Student: Which surface of the T9SS type A sorting domain-containing protein from Lewinellaceae does this nanobody cover?

The target: MKNALLFCLFFTLNFGLSAQAPAEDLRIFPNPVTTTFEIGYSDRVKDVLVINMVGREVKAFDFGAKKKYDIADLPQGMYLVQLKDADDKVIHTQRVKKN

The starting nanobody: QVQLQESGGGLVQPGGSLTLSCAASGYTSNIFGSGWFRQAPGKENEGVAAIDLDDGGTTYADSVKGRFTISRDNAKDTVYLRMNSLKPEDTAIYYCASDEDDPDTGDAIDYWGQGTQVTVSS

Predicted structure:
Amino acid sequence: MKNALLFCLFFTLNFGLSAQAPAEDLRIFPNPVTTTFEIGYSDRVKDVLVINMVGREVKAFDFGAKKKYDIADLPQGMYLVQLKDADDKVIHTQRVKKN
Amino acid sequence: QVQLQESGGGLVQPGGSLTLSCAASGYTSNIFGSGWFRQAPGKENEGVAAIDLDDGGTTYADSVKGRFTISRDNAKDTVYLRMNSLKPEDTAIYYCASDEDDPDTGDAIDYWGQGTQVTVSS
Repeated sequence: MKNALLFCLFFTLNFGLSAQAPAEDLRIFPNPVTTTFEIGYSDRVKDVLVINMVGREVKAFDFGAKKKYDIADLPQGMYLVQLKDADDKVIHTQRVKKN
Repeated sequence: QVQLQESGGGLVQPGGSLTLSCAASGYTSNIFGSGWFRQAPGKENEGVAAIDLDDGGTTYADSVKGRFTISRDNAKDTVYLRMNSLKPEDTAIYYCASDEDDPDTGDAIDYWGQGTQVTVSS
């Protein structure tokens, strides 16, 4: 009885989680980057922005599955990559070192 | 907890110089950058200068290149903005900011000071 109740609660929680879409993965790689970076899985990211350390947008891209984002023309240095959704809301910001 | 305190603002004549300081406490090994931003009356916030705290690399807004210099002390607890050849358009509240890598998420987290007023009389 105790084990059956705990099992049902555990099963319901796991079943609910396993019924969801694949887990989002907003990691930006490689870091450091020489020419191109990639982003993990997301179904809500729309825009990818590259921002220098004084806040100036230096690159903008549309998000795409398995897309490679070319920043080979940017000077060596530190950048922030911002990921935005369809409502222009920043979801994730990651530091990226450009070689 | 990261805390930032600006100092060195004031009133200066056109062509004059000022040095701003940003004293930090609570920095972790994950702090990777620090910089200065400014907001003039009726204008949006503008990045001025930033420094990479690991390798010392600097970035400047085009409007201040050749006039402003960002630097840091050896302990990386204090960041300076040396402002030369000041112009009336440099009048603004200057904010120190720092960026941290969140070790759990990889998100960049920013911290801000309270601001210091710089006024260049016309």

Tutor: It covers a patch of strands and neighbouring loops. Target M53, V54, M78 and L80 offer hydrophobic surface, H92 and T93 offer hydrogen bonds, and R56, R95 and K97 carry positive charge. Both chains are numbered sequentially, without an antibody scheme. All the structures and changes in binding discussed here are computed predictions, not laboratory measurements.

Student: Each variant is built on the best design so far, the incumbent, and compared with it. In CDR3, D107 hydrogen-bonds to target H92. What does D107->E do?

Tutor: The modelled interface improves, and this variant becomes the incumbent. E107 rests against target H92. The extra methylene probably helps it reach along the histidine ring while keeping the negative charge.

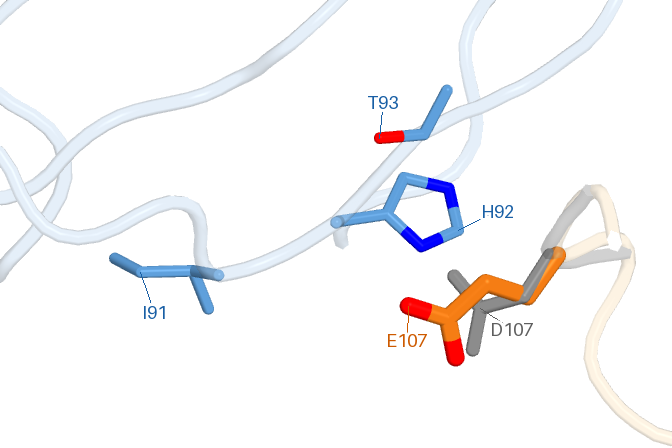
D107->E, with the old side chain in gray, the new one in orange, and target I91, H92 and T93 in blue. The close-ups each come from a single predicted structure, whose polar contacts are dashed; a bond that most other predictions lack is treated as absent in the text.

Student: What about T105->S/A108->L in CDR3? T105 only grazes target R27 and H92, while A108 sits against target T93, their backbones hydrogen-bonded.

Tutor: The modelled interface deteriorates sharply, and the nanobody cannot be placed reliably. One edit removes a methyl group and the other adds bulk, but this pair alone cannot separate their effects.

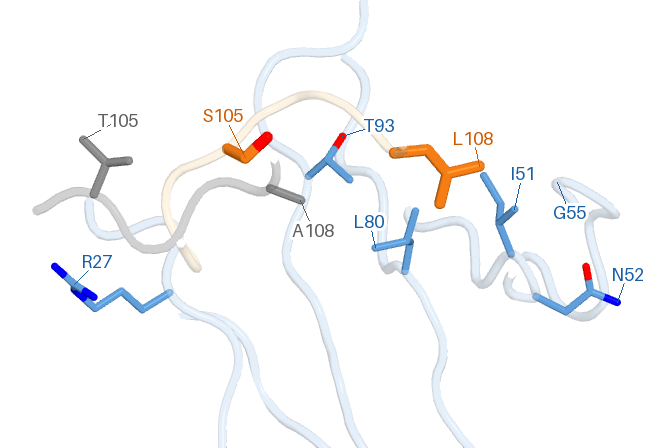
T105->S/A108->L laid onto the earlier pose, with target R27, I51, N52, G55, L80 and T93.

Student: I109, also in CDR3, has no consistent contact with the target. How does I109->Y fare?

Tutor: It makes the modelled interface deteriorate. Y109 hydrogen-bonds to the backbone of target M53, and the backbone of binder G106 bonds to target T93. However, A108 loses its backbone bond to T93, and binder D101 and E107 stop packing against target R95 and H92. Accommodating the ring seems to disturb the rest of the loop.

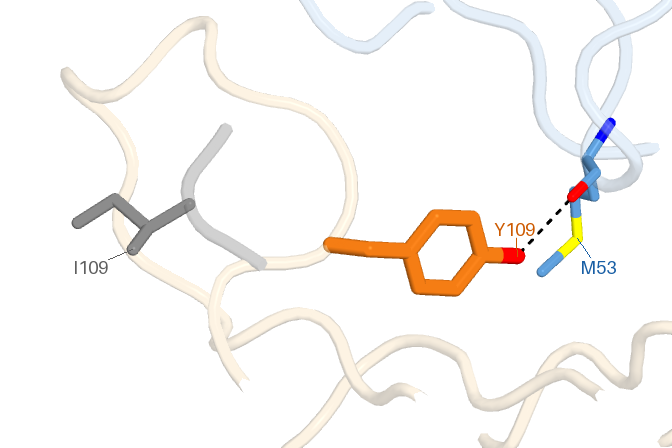
I109->Y near target M53, with the old binder laid onto the new pose.

Student: And A108->L alone, replacing the alanine that pairs with target T93?

Tutor: There is a large deterioration in the modelled interface. L108 reaches target L80 but gives up T93. Binder D52 also loses its salt bridge to target K97, and E107 leaves target H92. In this incumbent's loop, leucine apparently cannot fit without displacing other contacts.

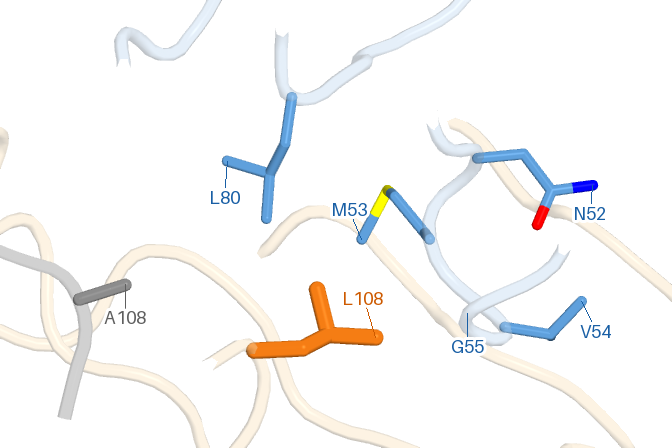
A108->L near target M53, V54 and L80, with the old binder laid onto the new pose.

Student: D99 in CDR3 just brushes target M53. What happens with D99->A?

Tutor: The modelled interface deteriorates greatly. A99 finds no steady partner, the nanobody shifts, and binder E107 and A108 lose their hold on target H92 and T93. With the loop as it stands, the aspartate may influence CDR3's shape despite hardly touching the target.

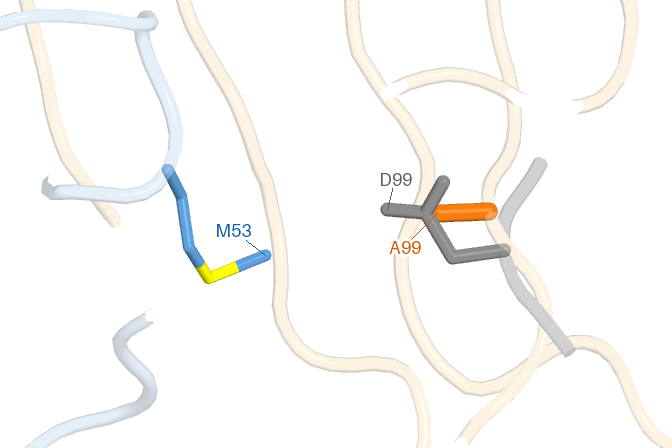
D99->A beside target M53.

Student: T59 in CDR2 lies against target N52 and V54, and G106 in CDR3 skims target R27, H92, T93 and Q94. What comes of T59->F/G106->Q?

Tutor: A severe deterioration of the modelled interface, with no trustworthy pose. Glycine may permit a turn that glutamine resists, or the phenyl ring may fit poorly, but neither edit is isolated.

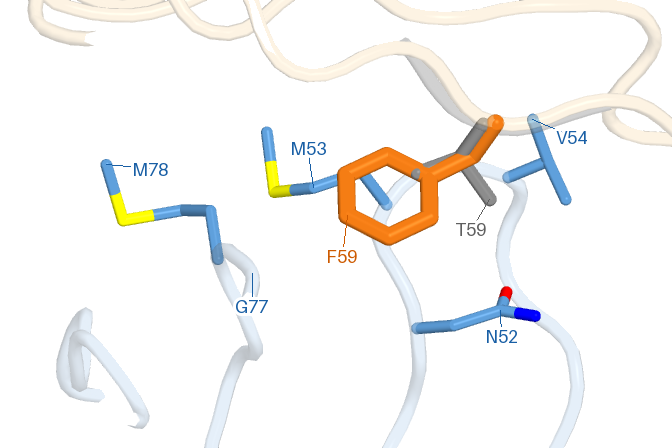
T59->F laid onto the earlier pose, with target N52, M53, V54, G77 and M78.

Student: The backbone of D104 in CDR3 hydrogen-bonds to target R27. How about D104->E?

Tutor: The modelled interface is essentially unchanged, so the incumbent stays. E104 has no stable contact, binder T59 leaves target N52, and framework D62 loses its salt bridge to target R56. Those contacts therefore look dispensable.

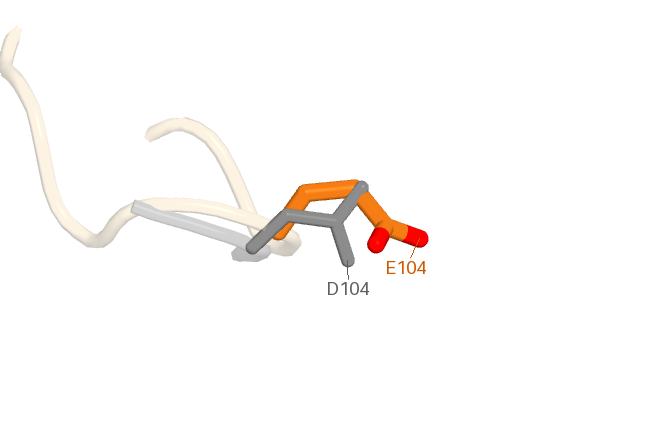
D104->E, with the old binder laid onto the new pose and no target residue close enough to draw.

Student: D101 in CDR3 lies along target R95 and forms a salt bridge with it. What does D101->N give?

Tutor: The modelled interface deteriorates markedly. N101 still touches R95 and hydrogen-bonds to its backbone, while binder D99 takes up a salt bridge with that arginine. Asparagine is nearly the same size but neutral, which suggests that the charge matters at this particular position.

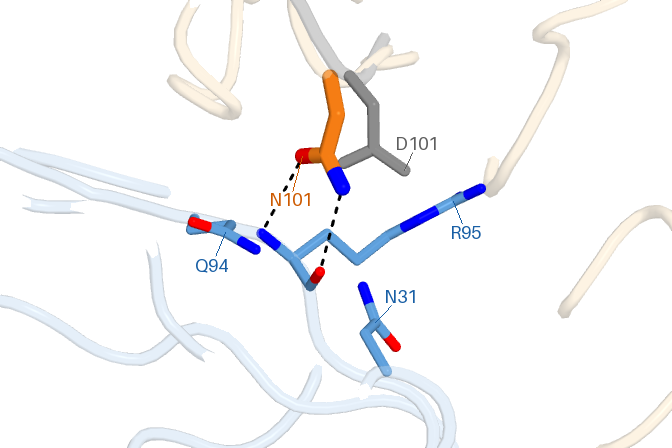
D101->N near target N31, Q94 and R95, with the old binder laid onto the new pose.

Student: F32->G/D101->Y changes that same aspartate along with F32 in CDR1, which covers target M53, M78 and R95. What is predicted?

Tutor: A steep deterioration in the modelled interface. The pose moves, G32 makes no lasting contact, and Y101 scarcely reaches R95. Binder D99 again bridges to R95, and T59 leaves target N52. Losing both a hydrophobic ring and a charge is plausibly costly, though their shares are unknown.

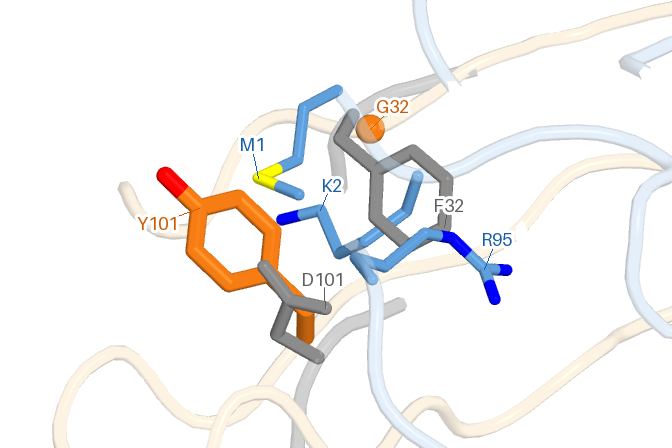
F32->G/D101->Y near target M1, K2 and R95, with the old binder laid onto the new pose.

Student: What about E107->N/A108->L, where the old residues meet target H92 and T93?

Tutor: Here the modelled interface deteriorates heavily, leaving no dependable pose to inspect. A108->L alone is already costly in this incumbent, so the result says little about asparagine.

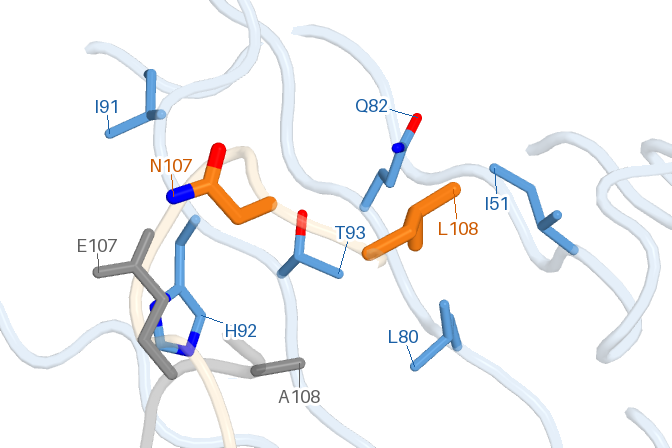
E107->N/A108->L laid onto the earlier pose, with target L80, I91, H92 and T93.

Student: And D104->G, at the position whose backbone bonds to target R27?

Tutor: The modelled interface deteriorates substantially. G104 pairs its backbone with target T93 instead. Since glutamate loses the R27 bond without penalty, the likelier cause is the missing negative charge or glycine's extra flexibility.

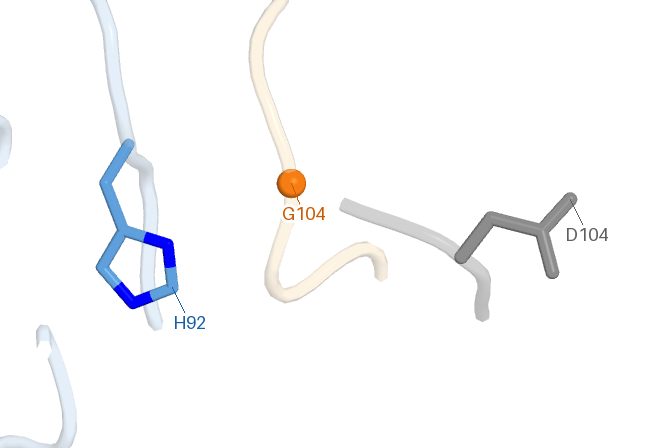
D104->G near target H92, with the old binder laid onto the new pose.

Student: How does D101->K/D104->G do, replacing the partners of target R95 and R27?

Tutor: It brings a major deterioration of the modelled interface, and the placement becomes uncertain. Lysine would be expected to repel R95, but D104->G is damaging by itself, so repulsion need not be the explanation.

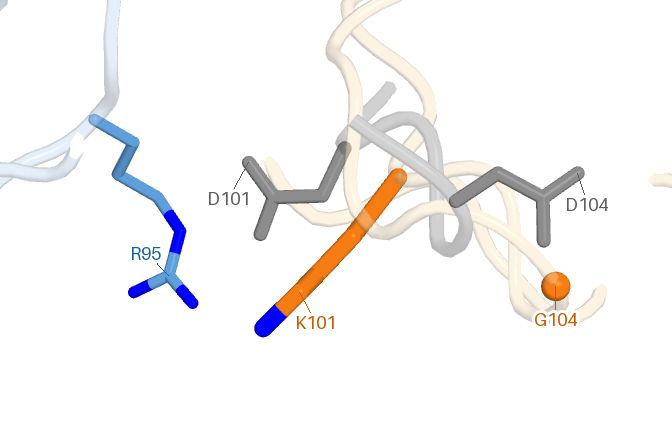
D101->K/D104->G laid onto the earlier pose, with target R95.

Student: Binder T59 touches target N52 and V54. What follows from T59->Y?

Tutor: The modelled interface holds about level, and the edit is not kept. Y59 lies against target M53 and M78 and hydrogen-bonds to the M78 backbone, while binder D62 loses its bridge to target R56. An aromatic ring evidently can fit here, seemingly trading one set of contacts for a comparable one.

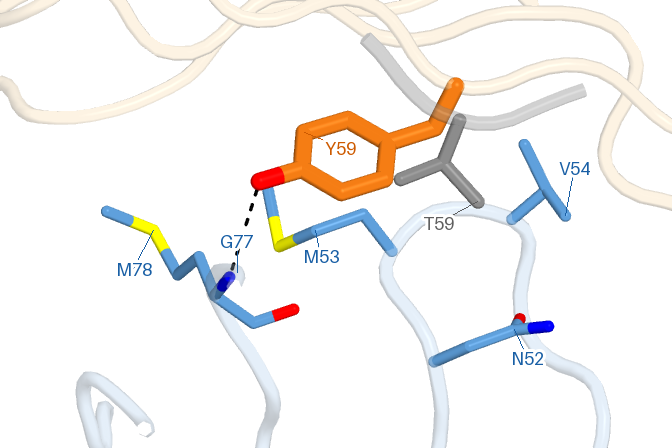
T59->Y among target N52, M53, V54, G77 and M78.

Student: Binder T105 has only glancing contact with target R27 and H92. What about T105->V?

Tutor: The modelled interface deteriorates strongly. V105 has no regular contact, the pose changes, and binder A108 no longer packs against target T93. Valine swaps threonine's hydroxyl for a methyl, so that hydroxyl may help organize the loop.

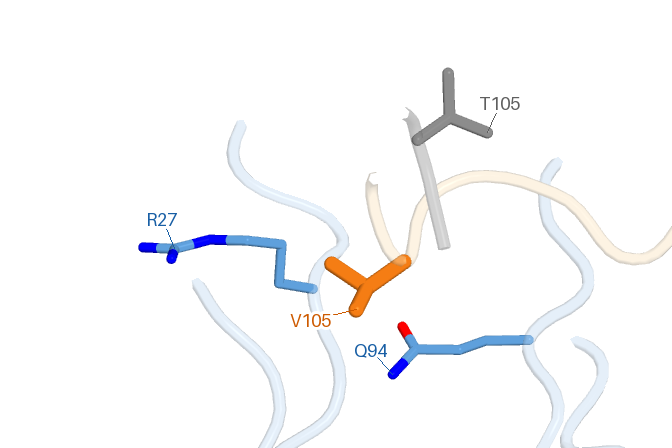
T105->V near target R27 and Q94, with the old binder laid onto the new pose.

Student: Consider F32->I/D52->E. F32 meets target M53, M78 and R95, while D52 in CDR2 touches M78 and forms a salt bridge with target K97.

Tutor: The modelled interface deteriorates drastically, and no credible pose emerges. Hydrophobicity and charge are both preserved, so shape or reach probably matters at one or both positions.

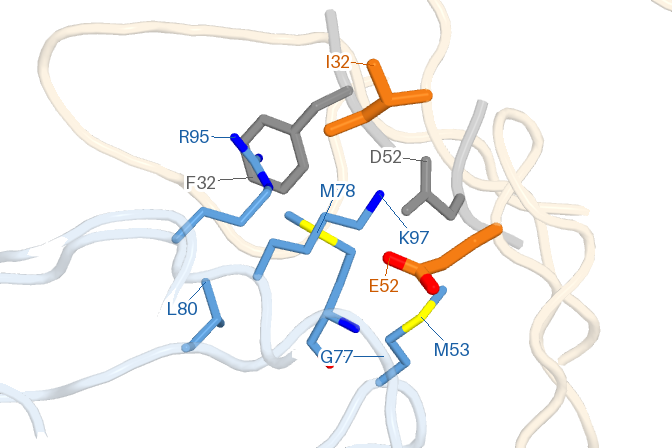
F32->I/D52->E with target M53, G77, M78, L80, R95 and K97.

Student: What does D99->A/A108->L do? D99 brushes target M53, and A108 has its packing and backbone bond with target T93.

Tutor: The modelled interface improves, and both edits join the incumbent, although each is very harmful alone. L108 now reaches target L80 while keeping the packing and backbone bond with T93. A99 has no steady target contact. Perhaps removing the aspartate lets the loop settle around the leucine, but the contacts do not reveal how.

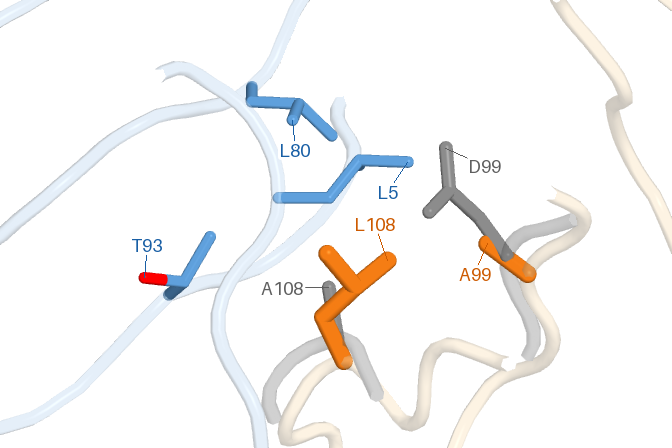
D99->A/A108->L near target L5, L80 and T93, with the old binder laid onto the new pose.

Student: A50 in CDR2 rests on target M53, and E107 now both touches and hydrogen-bonds to target H92. How does A50->E/E107->I fare?

Tutor: The modelled interface deteriorates by a wide margin, with no reliable placement. Glutamate would push charge against a hydrophobic methionine, and isoleucine's side chain cannot hydrogen-bond to histidine. Either could be responsible.

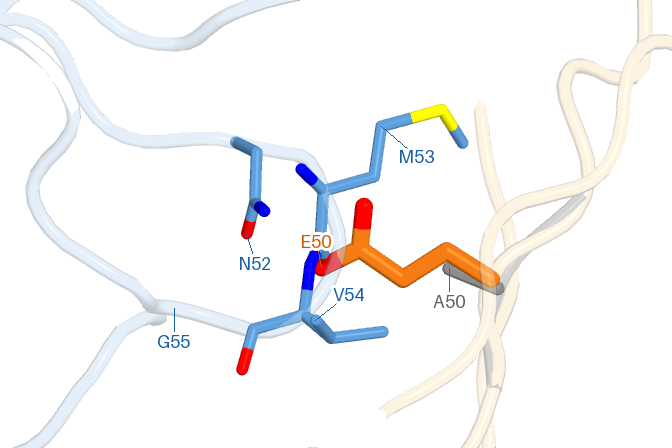
A50->E laid onto the earlier pose, with target N52, M53, V54 and G55.

Student: Which design is best overall?

Tutor: The one carrying D99->A/D107->E/A108->L. Its modelled interface improves greatly on the start and is predicted with confidence.

Its sequence: QVQLQESGGGLVQPGGSLTLSCAASGYTSNIFGSGWFRQAPGKENEGVAAIDLDDGGTTYADSVKGRFTISRDNAKDTVYLRMNSLKPEDTAIYYCASAEDDPDTGELIDYWGQGTQVTVSS

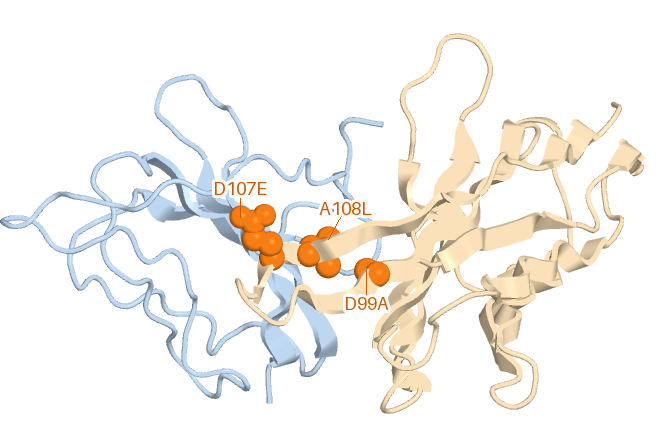
The final complex, with the target in pale blue, the binder in pale orange, and side chains that differ from the start as orange spheres.

Student: So what does this target want from a binder?

Tutor: The predictions favor hydrophobic contact bordered by well-placed acids. On the binder, aromatic F32 covers target M78 and R95, and small A50 meets target M53. Binder D52 and D55 pair with target K97, and D101 with target R95, where a neutral amide is a poor substitute. Binder position 59 accepts threonine or tyrosine.

In CDR3, they favor E107 against target H92, a backbone bond from position 108 to target T93, and leucine there to reach target L80, provided A99 comes with it. They argue against making either of those paired edits alone, neutralizing D101, or placing glycine at 104, valine at 105 or tyrosine at 109. Even loop residues that hardly touch the target appear to position the ones that do.